Mutating an antibody Fv against ribosome-binding factor A

The target is ribosome-binding factor A from the Bacteroidota/Chlorobiota group: MSIRTERIAGEIMKALAAPLKRIAEELSAGFITVTEVRVSPDLQTARIYISVFGGRVTPTDVLAHIEEEEAGRLRAQVARSIQLRYAPQLRFYVDDSLDRAQRINALLDSVRPADEAEQGEGGATGEDDA

The starting Fv, with a heavy chain (HC) and a light chain (LC), is: VH: DVQLQESGPSLVKPSQTLSLTCSVTGDSVTSGVWSWIRKFPGNRLEYMGYVSYDGDTYYNPSLKSRISITRDTSKNQYYLDLNSVTTEDTATYYCANNPLQYWGQGTLVTVSA VL: DIVLTQSPATLSVTPGNSVSLSCRASQSIDDSLHWYQQKSHESPRLLIKAASERVSGIPSRFSGSGSGTDFTLSINSVETEDFGMYFCQQVEDWPLTFGGGTKLEIK

The two are predicted to dock like this:
Amino acid sequence: MSIRTERIAGEIMKALAAPLKRIAEELSAGFITVTEVRVSPDLQTARIYISVFGGRVTPTDVLAHIEEEEAGRLRAQVARSIQLRYAPQLRFYVDDSLDRAQRINALLDSVRPADEAEQGEGGATGEDDA
Amino acid sequence: DVQLQESGPSLVKPSQTLSLTCSVTGDSVTSGVWSWIRKFPGNRLEYMGYVSYDGDTYYNPSLKSRISITRDTSKNQYYLDLNSVTTEDTATYYCANNPLQYWGQGTLVTVSA
Amino acid sequence: DIVLTQSPATLSVTPGNSVSLSCRASQSIDDSLHWYQQKSHESPRLLIKAASERVSGIPSRFSGSGSGTDFTLSINSVETEDFGMYFCQQVEDWPLTFGGGTKLEIK
């Protein structure tokens, strides 16, 4: 069911990497990372969740800039990159979920080579991230 | 502008296969997503499935193994085959692009002995 | 399957008055809802996508609102060409589903 939309989401994520890097450089925003892309089952819309790290501007200011100055160009660049006659409408969101960051960090720790990490006792078996 | 037009028989006997053609002009079936939708008597709409720009298909589980959507890129057409029809498959059948902005005019197919 | 319940089933209105049509989802669909109009002997016409985004060429008297499970299509100052069937469609999860429709008729 969602295998198709996940594939298109991956293509969009790849297509956004270069333009978001340029935007981050222009704004002195550090790094803009796409953390999730969700494509609707009808392929009409794509929700783009971003995180912003290590720069001089807030994630909210980055989002406002994208929505005001970049959205149409980004959609056009995505459309050319994935060669769809109809490109999905891009909707950008700030991903500042503390729970998501904690779940991602816990997942990364759970797959780290065991011979590299000192194993402490703890409840690192968190819930799956959605 | 994109135009779609359905064609095929208006009467099909029970247990036969309902086969419809959608002819597309103003766009390519290799670009975008191409759908079949039907409207039953009483105004109930059902999204049947689609064929996408790369040829992949996705079907409503309610139709399971009865439905097939195919395309012919050289004719710029895509097709609906619905197997083993019953009188409950009587409906107006539409072809449409996604996001369902351009629709064909619809063709009434009656399933009757 | 996500069930969409539209109400009322029929709505009678005098031209010039405003109306609101309801669509309720059986589970949260965020803003993944579209509105369609279908007049007699015509194909459906997409009016609103993503709950609130009016499609180009649709008159400004049409507006959509809502998120989650409760959605509304509003028609400000209904005109005689507005009568017909109105359907909502969810596009959050497969299979895509439509509501049962609301018939808007001129009083």

Residues are numbered sequentially along each chain, not by an antibody scheme. Binder residues carry HC or LC, and all others belong to the target. Every structure here, and every gain, loss or draw, is a computed estimate rather than a measurement.

The site includes helical residues Arg4, Arg7, Ile8 and Glu11, and strand residues Thr45, Arg47, Gln89, Arg91 and Tyr93. Loops supply Ser2, Ser40 through Gln44, and Gln83 through Tyr86.

We begin with HC p.Tyr58Glu, in CDR-H2. The starting design cannot be placed reliably on the target, so the tyrosine's contacts are unknown. Is this mutant a stronger binder? Yes, it is predicted to be stronger, and it becomes the current lead. HC Glu58 only grazes Ser2, which explains little, although an acid may suit a surface so rich in arginine.

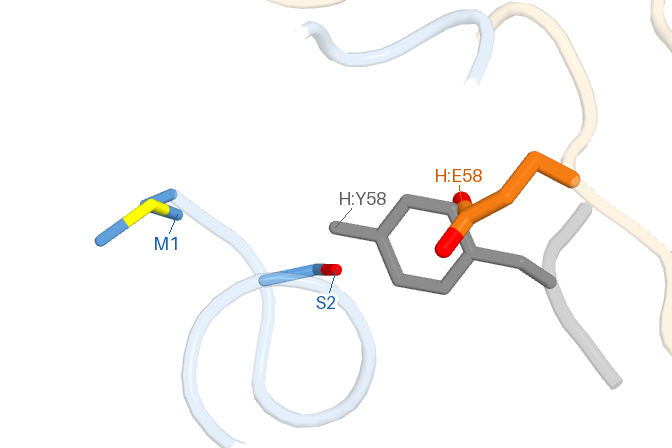
HC p.Tyr58Glu is shown near target Met1 and Ser2, with the old side chain gray, the new one orange and the target's residues blue. Only one of the repeated predictions is pictured each time, with dashes for its possible hydrogen bonds; the discussion ignores those that don't recur across predictions.

HC Val33, in CDR-H1, rests against Leu43. Is HC p.Val33Glu likely to strengthen binding? No, it is predicted to be about neutral, and the current lead stays. The glutamate still meets Leu43. Elsewhere, hydrogen bonds form to Arg85, Ser2 and the Asp42 backbone, while those to Tyr93 and the Pro41 backbone go, along with some packing against Tyr86. The gains and losses may simply cancel.

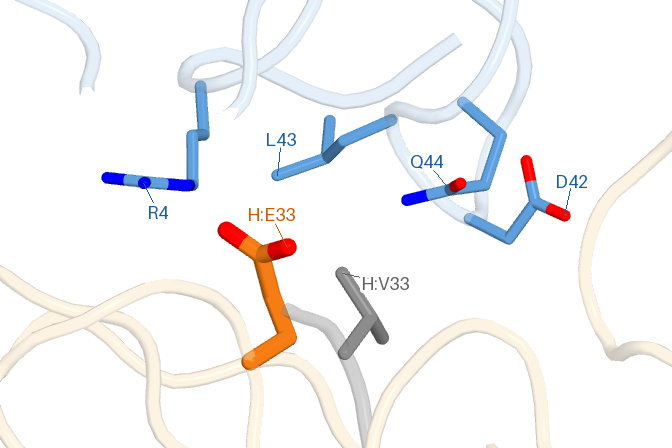
HC p.Val33Glu is shown with target Arg4, Asp42, Leu43 and Gln44.

LC Val91, in CDR-L3, brushes Ser40, Pro41 and Asp42. Would you expect LC p.Val91Thr to loosen the binder's hold? No, the modelled hold tightens, and this mutant becomes the current lead. LC Thr91 settles against Asp42. Threonine has nearly valine's shape but swaps a methyl for a hydroxyl, plausibly a better neighbor for a carboxylate.

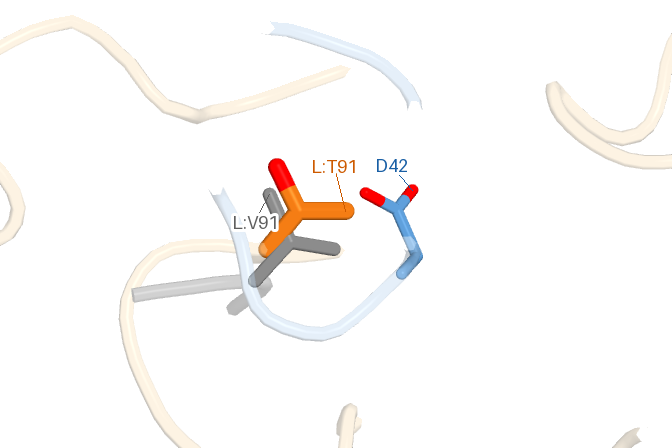
LC p.Val91Thr is shown beside target Asp42.

Now take HC p.Ser52Gln with LC p.Asp31Tyr. HC Ser52 lightly touches Arg4 and Leu43, while LC Asp31, in CDR-L1, makes a salt bridge with Arg47 and a hydrogen bond to Tyr93. Is this mutant a stronger binder? No, it is predicted to be far weaker, and we set it aside. It has no dependable pose. Losing the salt bridge or crowding HC position 52 could each be responsible.

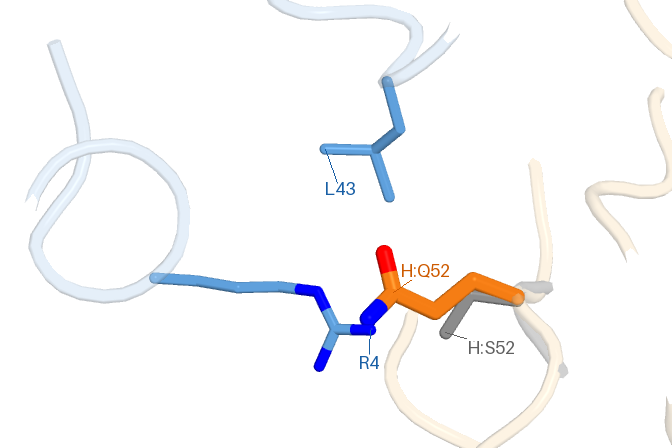
HC p.Ser52Gln is laid onto the earlier pose, with target Arg4 and Leu43.

HC Gly32 just reaches Tyr86, and HC Ser52 still skims Arg4 and Leu43. Is HC p.Gly32Trp with HC p.Ser52Glu likely to strengthen binding? No, the prediction is weaker binding, so the current lead stands. HC Trp32 lies against Leu84 and Tyr86, and HC Glu52 meets Leu43 and forms a salt bridge with Arg4. LC Asp31 gains a bridge to Arg91 but loses its hydrogen bond to Tyr93. Meanwhile, HC Tyr53 leaves Tyr86, and LC Asp30 loses its bridge to Arg38. Attractive new contacts may thus come at the expense of existing ones.

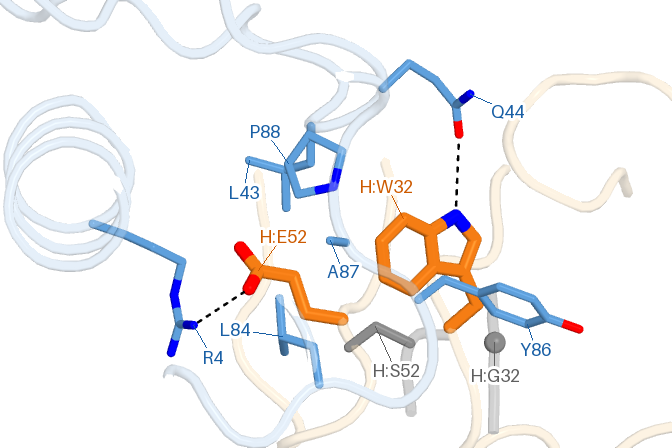
HC p.Gly32Trp and HC p.Ser52Glu are shown with target Arg4, Leu43, Leu84 and Tyr86.

HC Tyr50 hydrogen-bonds to the Pro41 backbone and leans on Leu43, while LC Leu96 sits against Pro41. Would you expect HC p.Tyr50Leu with LC p.Leu96Arg to loosen the hold? Yes, the computed hold loosens greatly, and the pair is dropped. The mutant cannot be positioned with confidence. Leucine lacks the tyrosine's hydroxyl, and arginine brings charge to a nonpolar contact, so either could disturb the grip around Pro41.

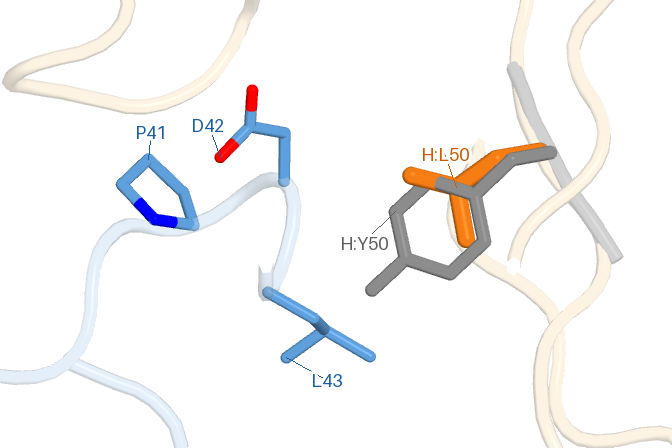
HC p.Tyr50Leu is laid onto the earlier pose, with target Pro41, Asp42 and Leu43.

Consider HC p.Ser52Leu with HC p.Asp54Tyr. The serine has its faint contacts with Arg4 and Leu43, and the aspartate forms a salt bridge with Arg4. Is this mutant a stronger binder? No, it is predicted to be much weaker and is not kept. No reliable pose emerges. Removing an acid from Arg4 is a plausible cause, but the leucine may also fit poorly.

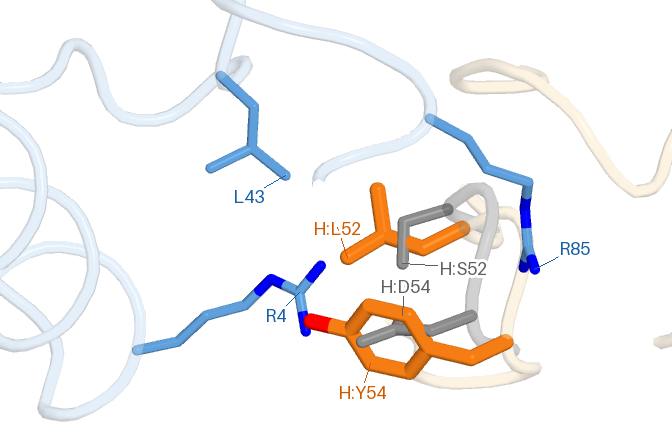
HC p.Ser52Leu and HC p.Asp54Tyr are laid onto the earlier pose, with target Arg4, Leu43 and Arg85.

Next, HC p.Ser52Trp alone replaces that small residue at the edge of Arg4 and Leu43. Is it likely to strengthen binding? No, predicted binding falls sharply, and the current lead remains. The mutant's placement is uncertain. This time the loss belongs to a single mutation, and the likely reason is that an indole ring needs more room than this spot offers.

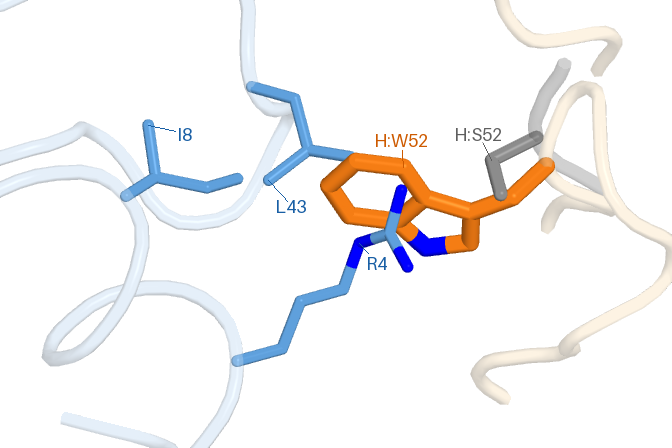
HC p.Ser52Trp is laid onto the earlier pose, with target Arg4, Ile8 and Leu43.

HC Asp54 and HC Asp56 both form salt bridges with Arg4, and the latter also lies along its side chain. Would you expect HC p.Asp54Arg with HC p.Asp56Ser to loosen the hold? Yes, it loosens drastically in the model, and we keep the current lead. There is no trustworthy pose to inspect. The pair removes both acids and puts a positive charge near a positive partner, which probably turns attraction into repulsion.

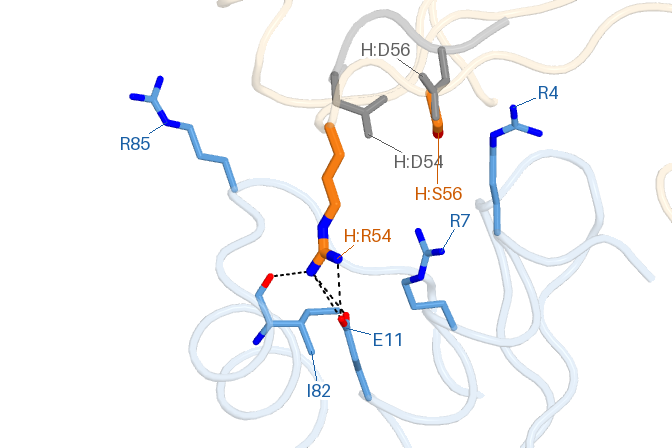
HC p.Asp54Arg and HC p.Asp56Ser are shown with target Arg4, Arg7, Glu11 and Arg85.

Now pair HC p.Ser52Ile with LC p.Ser32Met. The HC serine grazes Arg4 and Leu43, and the LC serine hydrogen-bonds to Arg47. Is this mutant a stronger binder? Yes, it is predicted to be stronger, and it becomes the current lead. HC Ile52 fits against Arg4 and Leu43, and LC Met32 lies across Thr45 and Arg47. HC Tyr53 gains contact with Arg85, and LC Asp31 switches its salt bridge from Arg47 to Arg91. LC Asp30 loses packing against Arg47, while LC Lys49 no longer sits near the like charge of Arg91. Better nonpolar packing and less repulsion may both help, but neither mutation can claim the credit alone.

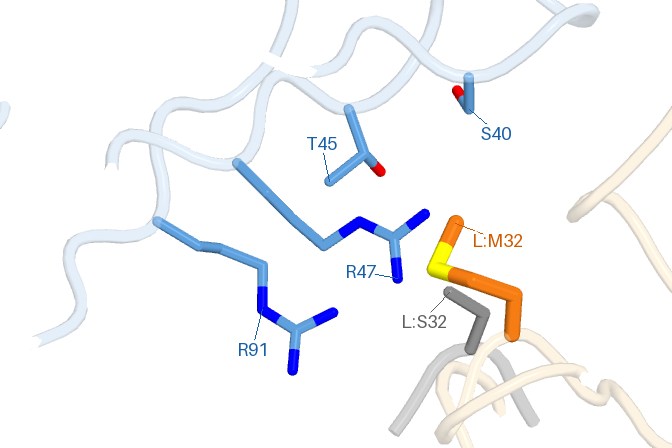
LC p.Ser32Met is shown with target Ser40, Thr45, Arg47 and Arg91.

HC Asn98, in CDR-H3, rests on Gln44, and LC Glu92 makes a salt bridge with Arg47. Is HC p.Asn98Val with LC p.Glu92Pro likely to strengthen binding? No, binding is predicted to be far weaker, so both are left behind. HC Val98 contacts Asp42 and Gln44, but LC Pro92 only brushes Pro41 and Arg47. The lost salt bridge and proline's constraint on the loop are reasonable suspects, though the valine is not cleared.

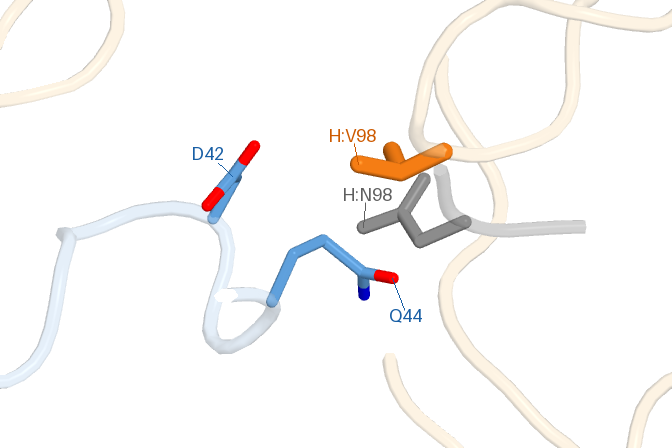
HC p.Asn98Val is shown with target Asp42 and Gln44.

HC Tyr53 lies against Leu84 and Arg85, while HC Asp56 both touches Arg4 and pairs with its charge. Would you expect HC p.Tyr53Glu with HC p.Asp56Phe to loosen the hold? Yes, the modelled hold loosens, and the current lead is unchanged. HC Glu53 keeps both neighbors and adds a hydrogen bond to the Arg85 backbone, and HC Val33 reaches Tyr86. HC Phe56 still touches Arg4 but cannot form a salt bridge, a loss that may outweigh those gains.

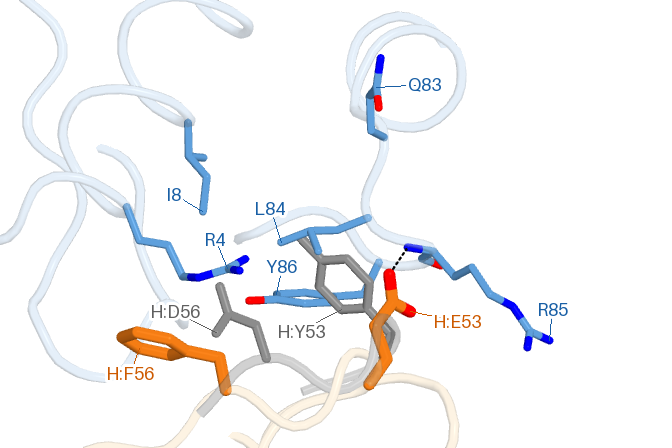
HC p.Tyr53Glu and HC p.Asp56Phe are shown with target Arg4, Leu84, Arg85 and Tyr86.

Take HC p.Ile52Phe with LC p.Asp93Tyr. The isoleucine sits against Arg4 and Leu43, and the aspartate hardly reaches Pro41. Is this mutant a stronger binder? No, it is computed to be weaker and is not carried forward. HC Phe52 adds contact with Ile8, LC Tyr93 remains at the fringe of Pro41, and LC Leu96 loses its contact with that proline. The extra bulk may shift the fit, or the lost negative charge may matter.

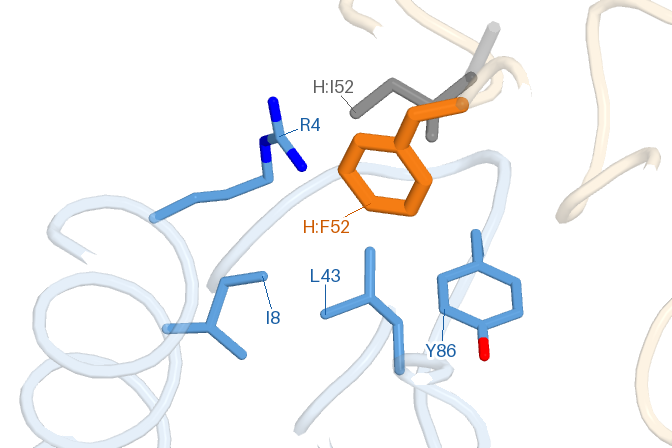
HC p.Ile52Phe is shown with target Arg4, Ile8, Leu43 and Tyr86.

LC Thr91 rests against Asp42. Is LC p.Thr91Val, which restores the starting residue, likely to strengthen binding? No, it is predicted to weaken it, so the threonine stays. The valine also meets Asp42, while LC Glu53 gains a hydrogen bond to Gln89 and HC Tyr53 loses contact with Arg85. Threonine has now beaten valine in two backgrounds, which supports a preference for its polar hydroxyl here.

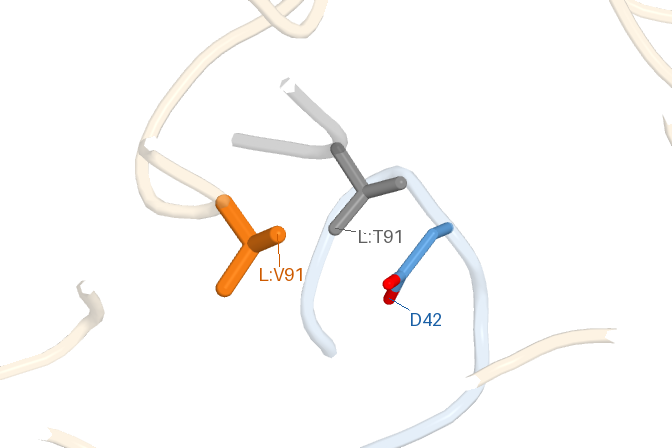
LC p.Thr91Val is shown beside target Asp42.

HC Val33 touches Leu43, and HC Asn98 touches Gln44. Would you expect HC p.Val33Glu with HC p.Asn98Ile to loosen the hold? No, the predicted hold tightens greatly, and this mutant becomes the current lead. HC Ile98 now covers Leu43, while HC Glu33 lies against Leu84 and Arg85 and hydrogen-bonds to the Arg85 backbone. HC Asp27 gains a salt bridge with Arg85, HC Tyr50 meets Arg4, and HC Tyr53 trades its Arg85 contact for a hydrogen bond to Arg7. HC Ile52 leaves Leu43. Since HC p.Val33Glu was neutral in an earlier background, it may pay off only when another residue takes over Leu43, but the isoleucine is never tested alone.

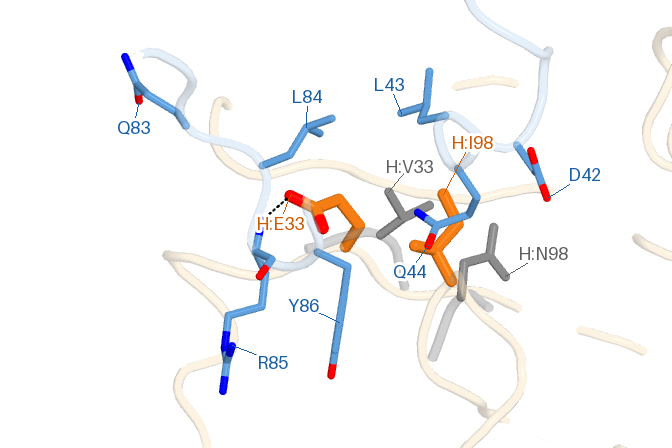
HC p.Val33Glu and HC p.Asn98Ile are shown with target Leu43, Gln44, Leu84 and Arg85, with the old binder laid onto the new pose.

This mutant is the best overall, with a confidently modelled interface and far stronger predicted binding than the start. It carries HC p.Val33Glu, p.Ser52Ile, p.Tyr58Glu and p.Asn98Ile, plus LC p.Ser32Met and p.Val91Thr.

Its sequence is: VH: DVQLQESGPSLVKPSQTLSLTCSVTGDSVTSGEWSWIRKFPGNRLEYMGYVIYDGDTEYNPSLKSRISITRDTSKNQYYLDLNSVTTEDTATYYCANIPLQYWGQGTLVTVSA VL: DIVLTQSPATLSVTPGNSVSLSCRASQSIDDMLHWYQQKSHESPRLLIKAASERVSGIPSRFSGSGSGTDFTLSINSVETEDFGMYFCQQTEDWPLTFGGGTKLEIK

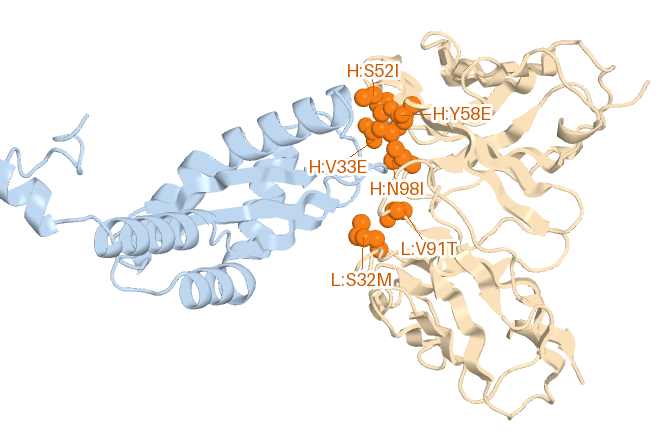
The whole final complex is shown with the target pale blue, the binder pale orange and the side chains that differ from the start as orange spheres.

So what does this target want? The predictions favor acids facing its arginines. In the final model, HC Asp56 and HC Glu58 pair with Arg4, HC Asp54 with Arg7, and HC Asp27 with Arg85. LC Asp30 and LC Glu92 pair with Arg47, and LC Asp31 with Arg91.

They also favor a close fit around the loop from Pro41 to Gln44. LC Trp94 and LC Leu96 cover Pro41, HC Tyr50 bonds to its backbone, and HC Ile98 supplies a nonpolar partner for Leu43. Beside Asp42, the small, polar LC Thr91 is preferred to valine. Medium-sized nonpolar side chains appear to suit HC position 52 against Arg4 and LC position 32 against Thr45, though they arrive together and leucine at HC 52 fares badly in another pairing. On the other loop, HC Glu33 bonds to the Arg85 backbone, HC Tyr53 lies against Gln83 and Leu84, and HC Asn97 and HC Pro99 hold Tyr86.

The predictions argue against bulky rings at HC position 52, most clearly tryptophan. They also discourage replacing salt-bridging acids, adding positive charge near Arg4 or Pro41, and putting proline at LC position 92, though those lessons all come from paired mutations.